The target is a T9SS C-terminal target domain-containing protein from the Bacteroidota/Chlorobiota group, possibly a single domain of it: MDIVKPSAGDKPSDYSLNQNYPNPFNPTTTISYSIKSAGDVTLKVYDMLGTEVANLVNERQEAGNYSIEFNAAELPSGIYVYRLASGNFMETKKLVLLK

The starting design is an 84-residue minibinder: MKISKKRKKKYKKQNKKVADKYGDKELKEYMLEFYNNQPDFSEELLEELANIHLEMFEDLYENGSKKPDLDKYFKKIKKVKEKV

Here is the predicted structure of the unmutated complex.
């Protein structure tokens, strides 16, 4: 279930991408991030061949803190990378699916 | 299965080097399994791919998540895939 739930709390002072939790995970994990300034936001997951295997966020978002569930039930166990991008901000982290 | 036992051992050793340096135990096991599941790649192309992955993970670990140019590595990987 890929739900983006914007926070109604404090506005963040900077962009951030947190490590998913749990990690390793099976088959669901939570990815949280912060958006400093409103703009177009993408959060995508890639396999080790550079193929996009999930498009978790692709929308305009206001400044805020966000949390999204990533369900990887249909992906094979292994290493993936996820990337948050908004404006000039870009951050990448590794996740491990352990089925 | 394209990967010989000798090449499996080589990939495990390469990934172990990075895994030990950064404390990432899953790296060596899952990357070996990943390469073993690429039947269309020759052993030479898998070695090229593994070298790109090693460089990418070193960047992620050394430079933090905010600096590595992931698109650079994906472009290199795309060129390897074109040789398949």
């Amino acid at each position: 279930m890929d739900i983006v739930k914007p926070s109604a709390g404090d506005k963040p002072s900077d962009y951030s991408l947190n490590q998913n939790y749990p990690n390793p995970f099976n088959p669901t994990t939570t990815i949280s991030y912060s958006i400093k300034s409103a703009g177009d936001v993408t959060l995508k997951v890639y396999d080790m061949l550079g193929t996009e295997v999930a498009n978790l966020v692709n929308e305009r978002q206001e400044a805020g803190n966000y949390s999204i569930e990533f369900n990887a039930a249909e992906l094979p166990s292994g290493i993936y990378v996820y990337r948050l991008a908004s404006g000039n901000f870009m951050e990448t982290k590794k996740l491990v699916l352990l089925k | 299965m394209k990967i010989s036992k000798k090449r499996k051992k080589k990939y495990k050793k390469q990934n172990k080097k990075v895994a030990d340096k950064y404390g990432d135990k899953e790296l060596k096991e899952y990357m070996l399994e990943f390469y073993n599941n690429q039947p269309d790649f020759s052993e030479e192309l898998l070695e090229e791919l593994a070298n790109i992955h090693l460089e990418m993970f070193e960047d992620l670990y050394e430079n933090g998540s905010k600096k590595p140019d992931l698109d650079k590595y994906f472009k290199k990987i795309k060129k390897v895939k074109e040789k398949v």

The site is a face of the target's strands, including Tyr46, Ile79, Val81, Thr92 and Val96, beside a loop that exposes Met48 and Leu49. This largely nonpolar surface is bordered by charged Arg83, Glu91 and Lys94. The binder covers it with helices 2, 3 and 4 and their loops.

All structures and binding outcomes here are computed predictions, not measurements. Each trial mutates the template, the best binder so far, and is compared with it.

## Trial 1

With Phe34 to Leu and Phe57 to Met, the model predicts greatly impaired binding. In the template both rings lie against target Met48, with Phe34 also reaching target Leu49, and Phe57 reaching target Ile79 and Lys94. The variant has no reliable pose. Both replacements are hydrophobic, so ring size or shape probably matters at one position or both.

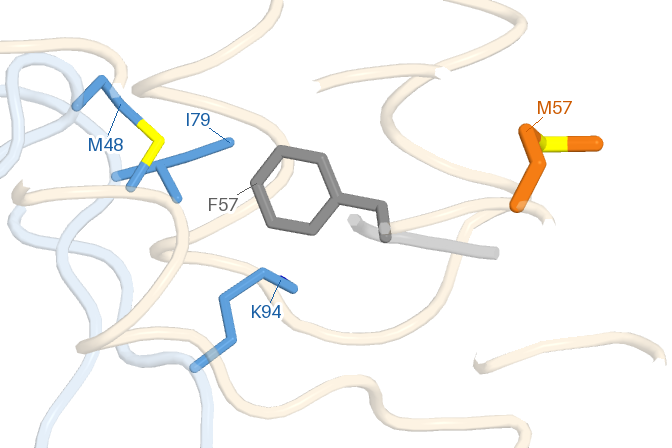
Phe57 to Met by target Met48, Ile79 and Lys94, with the variant laid onto the template's pose (old side chain gray, new orange, target blue). In every panel, a dashed line is a polar contact in that particular model; some don't hold up in repeat predictions, and the text doesn't count them.

## Trial 2

Asn15 to Leu, Val18 to Phe and Tyr30 to Phe give a predicted affinity gain. Binder positions 15 and 18, in helix 1, make no lasting target contact before or after. Phe30 keeps the tyrosine's contacts with target Ile79, Val96 and Leu98 and adds Ser77 and Gly78. Dropping the hydroxyl may let the ring settle into this nonpolar patch, though helix 1 could contribute indirectly. All three mutations enter the template.

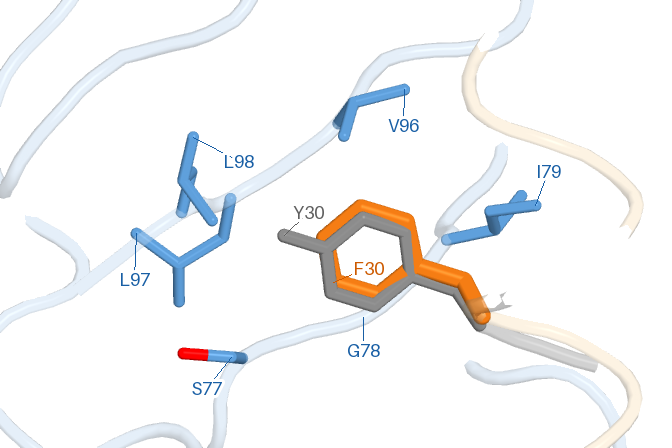
Tyr30 to Phe, with target Ser77, Gly78, Ile79, Val96, Leu97 and Leu98.

## Trial 3

Swap in Met31 to Leu and Val80 to Ile, and the binder is expected to bind about as before. Leu31 retains target Met48 but loses Ile79, while binder Leu27 picks up Ile79 and binder Phe57 gains target Val81, perhaps compensating. Binder position 80 stays off the interface. The template is unchanged.

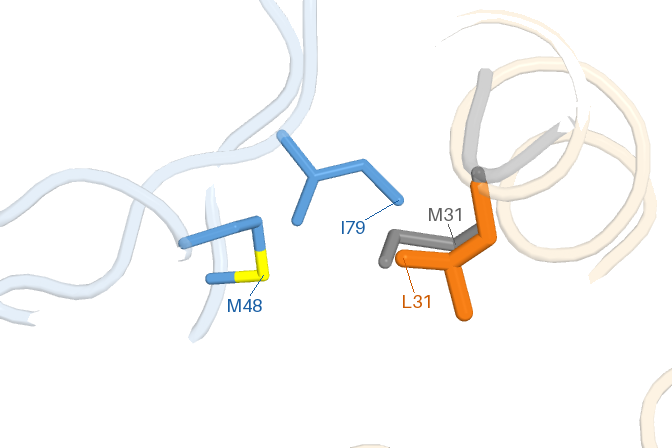
Met31 to Leu beside target Met48 and Ile79.

## Trial 4

Phe57 to Asp, Lys66 to Ala and Leu70 to Tyr are predicted to weaken binding sharply, and no dependable pose remains. Asp57 would put a charge against target Met48 and Ile79. Ala66 gives up the reach that let lysine touch target Phe89 and Glu91. Tyr70 may crowd the space leucine fills among target Tyr46, Val81, Arg83 and Thr92.

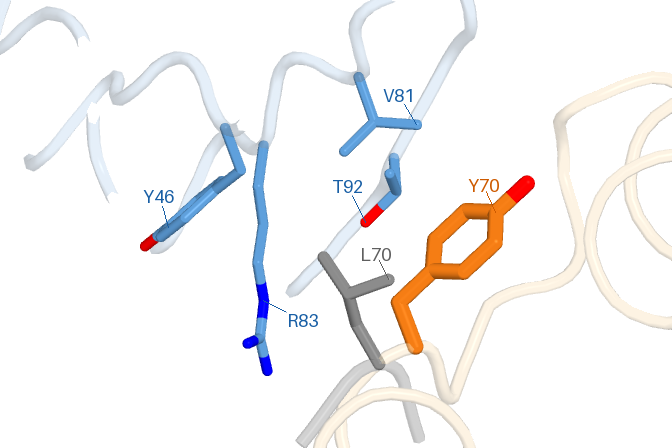
Leu70 to Tyr among target Tyr46, Val81, Arg83 and Thr92.

## Trial 5

In the variant with Met31 to Tyr, Met56 to Leu and Leu70 to Gln, modelled recognition is far poorer. The model cannot place it with confidence. Both binder methionines rest on target Met48 in the template, and their replacements are less flexible. Gln70 brings a polar amide toward target Val81, a plausible cost that cannot be separated from the others.

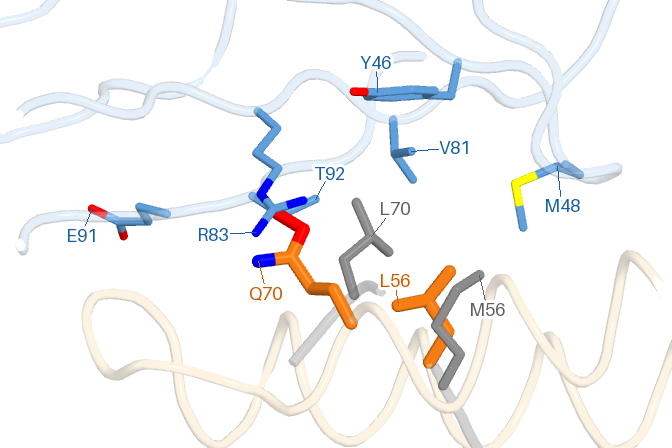
Leu70 to Gln and Met56 to Leu, with target Tyr46, Met48, Val81, Arg83, Glu91 and Thr92.

## Trial 6

For Phe41 to Tyr, Met56 to His and Phe57 to His, the model returns much weaker binding and no settled pose. Binder Phe41 only grazes target Leu49, whereas Met56 and Phe57 help enclose target Met48. Histidine keeps a ring at 57, but a smaller, polar one, which probably suits this greasy spot poorly.

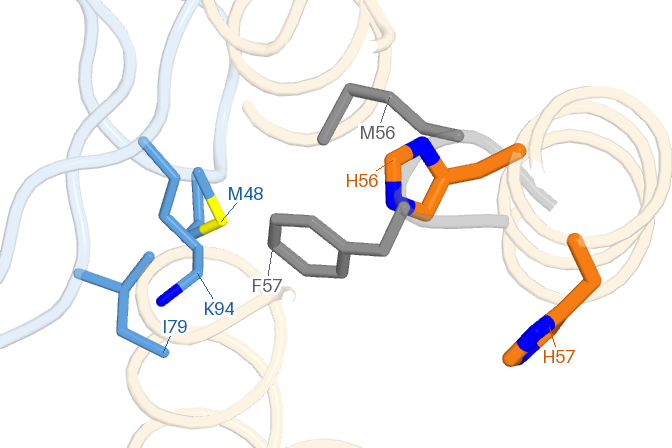
Phe57 to His and Met56 to His by target Met48, Ile79 and Lys94, with the variant laid onto the template's pose.

## Trial 7

His53 to Ile with Leu70 to Ala brings a large predicted loss, and the pose becomes uncertain. Binder His53 lies against target Met48 and hydrogen-bonds to its backbone, a bond isoleucine's side chain cannot make. Ala70 would leave a gap over target Val81 and Thr92. Either could explain the result.

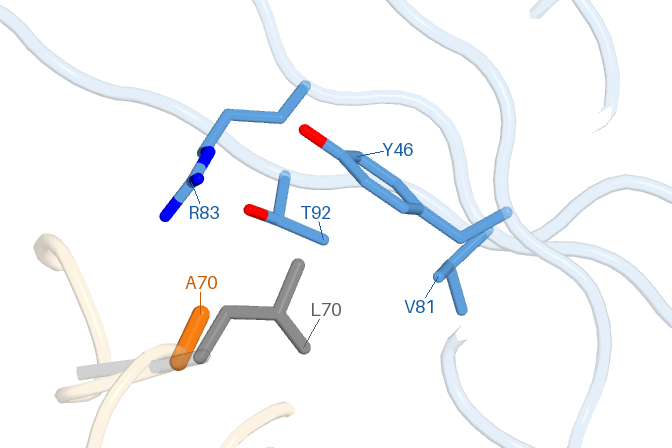
Leu70 to Ala by target Tyr46, Val81, Arg83 and Thr92, with the variant laid onto the template's pose.

## Trial 8

Introduce Ser42 to Thr and Pro68 to Leu, and the binder is predicted to bind more strongly. Neither original loop residue holds a target contact, nor does Thr42, but Leu68 reaches target Thr92, which binder Leu60 largely leaves. Binder Ser65 gains target Lys93, and the binder's own Leu49 meets target Leu49. Added nonpolar contact and a freer loop backbone may both help. The pair is carried into the template.

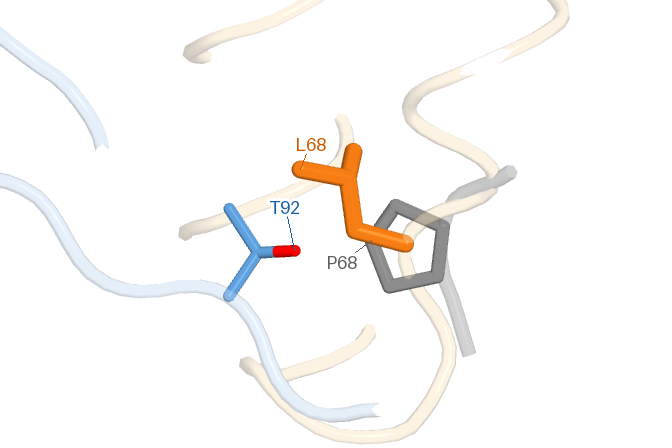
Pro68 to Leu next to target Thr92.

## Trial 9

Met56 to Arg and Phe74 to Trp are computed to weaken binding substantially. Arg56 hardly touches target Met48, which the methionine covered. Trp74 keeps target Tyr46 and Gly50 and adds Val81, but binder Leu70 loses Val81. The larger ring may displace its neighbour, and the charge at 56 may be costly too.

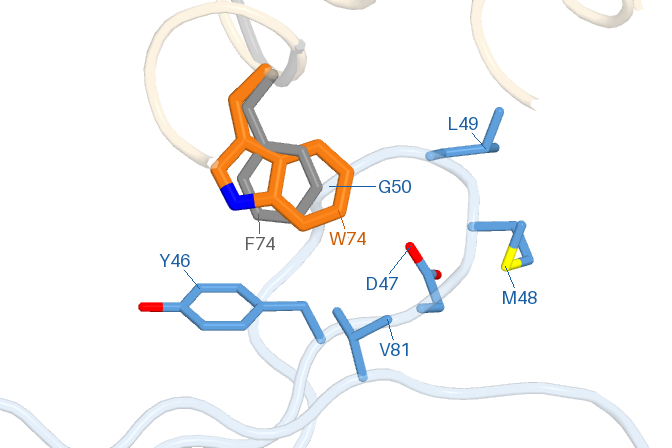
Phe74 to Trp, with target Tyr46, Asp47, Met48, Leu49, Gly50 and Val81.

## Trial 10

With Leu60 to Lys, Ser65 to Gly and Phe74 to Tyr, predicted recognition is much poorer, with no trustworthy pose. Lys60 would add positive charge near target Lys94. Binder Ser65 hydrogen-bonds to target Glu91 and pairs backbone to backbone with Thr92, and glycine could loosen that loop. Tyr74 adds a hydroxyl to the ring lying on target Tyr46 and Gly50.

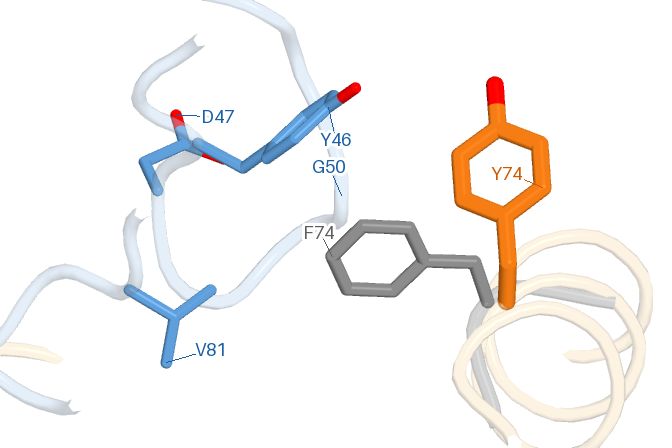
Phe74 to Tyr by target Tyr46, Asp47, Gly50 and Val81, with the variant laid onto the template's pose.

## Trial 11

The model's verdict on Leu68 to Met and Phe74 to Tyr is impaired binding. Met68 still touches target Thr92, and Tyr74 still touches target Tyr46 and Gly50, so the contacts do not explain the decline. The pose survives with Tyr74, suggesting that its loss in trial 10 involves the other mutations there.

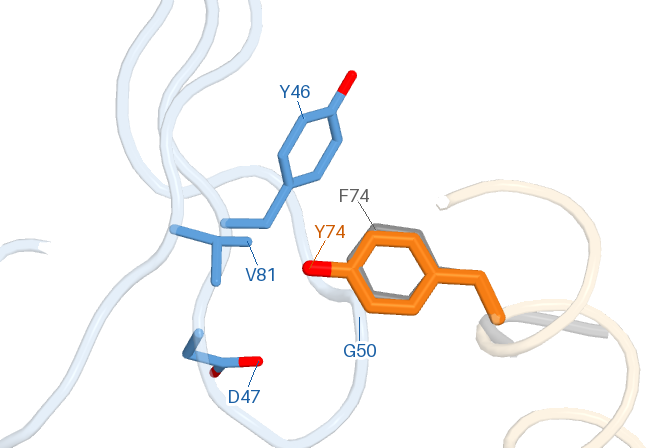
Phe74 to Tyr near target Tyr46, Asp47, Gly50 and Val81.

## Trial 12

Asp24 to Tyr, Glu26 to Tyr and Ser65 to Ala give a steep fall in predicted affinity. Tyr24 touches target Lys94 but forfeits the salt bridge. Tyr26 keeps target Pro24 and Val96 and adds Leu98. Ala65 preserves the backbone bond to target Thr92 but loses the hydrogen bond to Glu91 and the contact with Lys93. Extra aromatic surface seems not to repay what is lost, possibly the salt bridge above all.

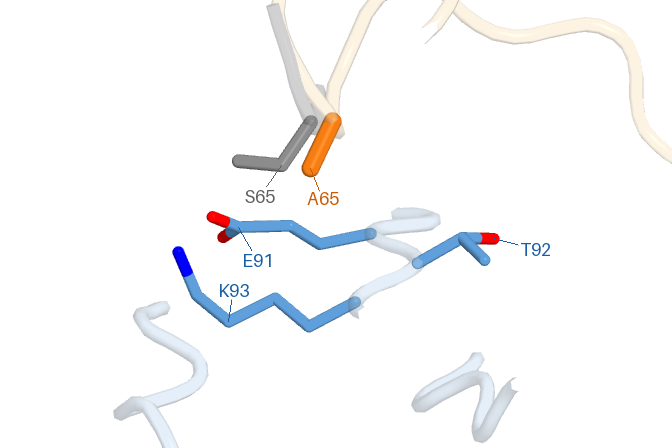
Ser65 to Ala beside target Glu91, Thr92 and Lys93.

## Trial 13

Make Phe57 to Leu, Phe74 to Val and Lys81 to Ile, and the binder is expected to be far weaker. No convincing pose emerges. Smaller side chains probably underfill the spaces at target Met48 and Ile79 (binder position 57) and Tyr46 and Gly50 (binder position 74). Ile81 also cannot form lysine's hydrogen bond to the backbone of target Leu49.

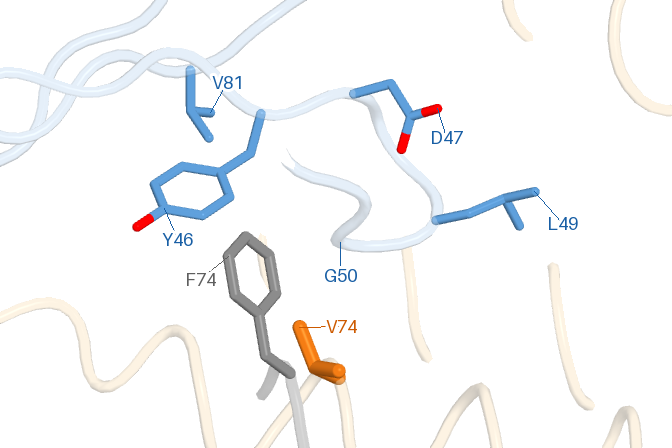
Phe74 to Val, with target Tyr46, Asp47, Leu49, Gly50 and Val81.

## Trial 14

Phe34 to Val and Ser65 to Tyr are predicted to weaken binding greatly. Val34 keeps target Met48 but falls short of Leu49, which binder Gln38 now touches. Tyr65 retains only contact with target Glu91, losing the hydrogen bonds to it and to Thr92. Binder Glu26, Leu70 and Lys81 also shed contacts, suggesting a wider shift in the fit.

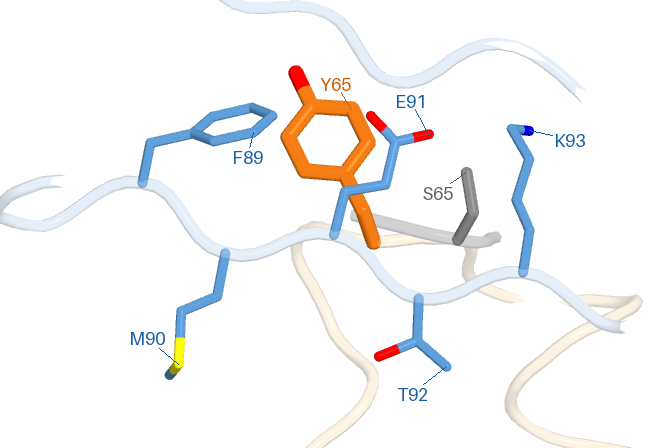
Ser65 to Tyr along target Phe89, Met90, Glu91, Thr92 and Lys93.

## Trial 15

In the variant with Leu27 to Ala and Lys81 to Arg, computed recognition roughly equals the template's. Binder position 27 only brushes target Ile79 either way. Arg81 keeps lysine's contact and backbone hydrogen bond with target Leu49 and adds a bond to Thr51, while binder Met56 slips off target Met48. Arginine appears to be a workable substitute, but neither mutation is kept.

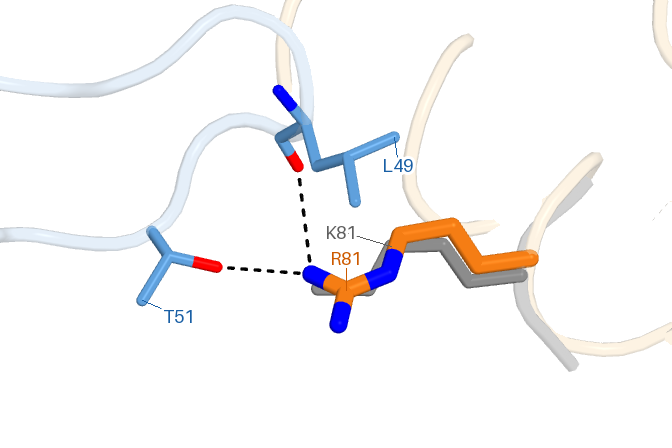
Lys81 to Arg near target Leu49 and Thr51.

## Trial 16

For Leu27 to Val, Ser65 to Pro and Lys66 to His, the model shows essentially unaltered binding. Val27 sits more fully on target Ile79, and His66 keeps target Glu91 but loses Phe89. Pro65 gives up the hydrogen bond to target Glu91 while retaining the Lys93 contact and the backbone bond to Thr92. Serine's hydroxyl therefore looks dispensable when the loop holds its shape. The template stands.

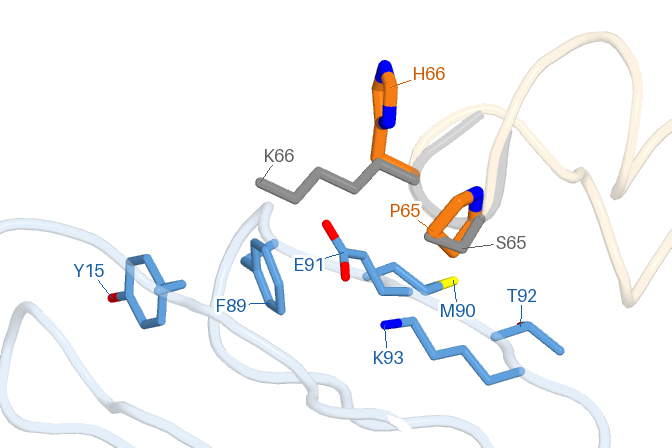
Ser65 to Pro and Lys66 to His, with target Tyr15, Phe89, Met90, Glu91, Thr92 and Lys93.

## Trial 17

Phe34 to Tyr, Leu68 to Ile and Phe74 to Met leave predicted affinity about level. Tyr34 still spans target Met48 and Leu49, consistent with a preference for a ring there. Ile68 only skims target Thr92, and Met74 keeps target Gly50 but loses Tyr46, so neither weakened contact seems essential in this combination. None is adopted.

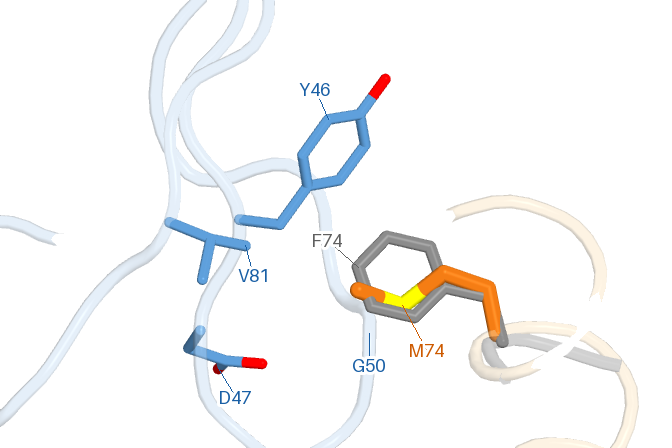
Phe74 to Met by target Tyr46, Asp47, Gly50 and Val81.

## Trial 18

Put in Phe41 to Tyr, Ser65 to Thr and Lys66 to Tyr, and the binder is predicted to be weaker. Tyr41 has less contact with target Leu49. Thr65 keeps the hydrogen bond to target Glu91 but loses the backbone bond to Thr92, perhaps because its branch alters the loop. Tyr66 leaves target Phe89 and only grazes Met90 and Glu91. These mutations are dropped.

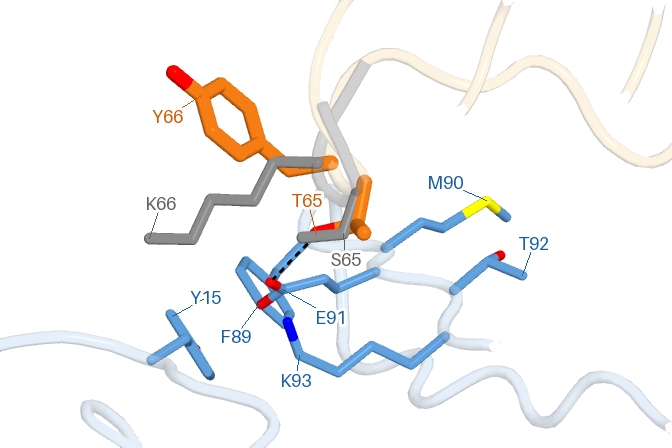
Ser65 to Thr and Lys66 to Tyr, with target Tyr15, Phe89, Met90, Glu91, Thr92 and Lys93.

## The final design and what the target wants

The best design comes from trial 8 and carries Asn15 to Leu, Val18 to Phe, Tyr30 to Phe, Ser42 to Thr and Pro68 to Leu. It has a confidently modelled interface and is predicted to bind far better than the start.

Its sequence is: MKISKKRKKKYKKQLKKFADKYGDKELKEFMLEFYNNQPDFTEELLEELANIHLEMFEDLYENGSKKLDLDKYFKKIKKVKEKV

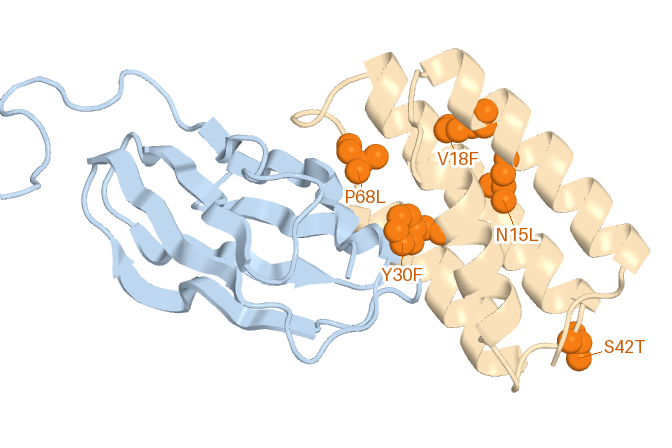
The final complex, with the target pale blue, the binder pale orange and side chains that differ from the start as orange spheres.

Because mutations come in groups, preferences at single positions are inferences. The predictions favor a hydrophobic collar around target Met48, Leu49 and Ile79: on the binder, Phe at 57, Phe or Tyr at 34, Met or Leu at 31 and Met at 56, with His53 bonding to the target backbone. Along the strands they favor binder Phe30 over target Ile79, Val96 and Leu98, Leu70 over target Val81, and Leu68 by target Thr92. Binder position 74 suits Phe or Met against target Gly50.

At the rim, the favored designs keep salt bridges from binder Asp24 to target Lys94 and from binder Asp71 to target Arg83, the latter untested. They have Lys or Arg at binder position 81 for the backbone of target Leu49, and Ser or Pro at 65, pairing with the backbone of target Thr92. Binder position 27 tolerates smaller nonpolar residues.

The predictions argue against charged or polar residues at binder positions 56 and 57, smaller side chains at 34 and 57, Trp, Tyr or Val at 74, and disturbing the backbone pairing at 65. Every variant that replaces Phe57 or Leu70 loses its modelled pose, making those two the first to preserve.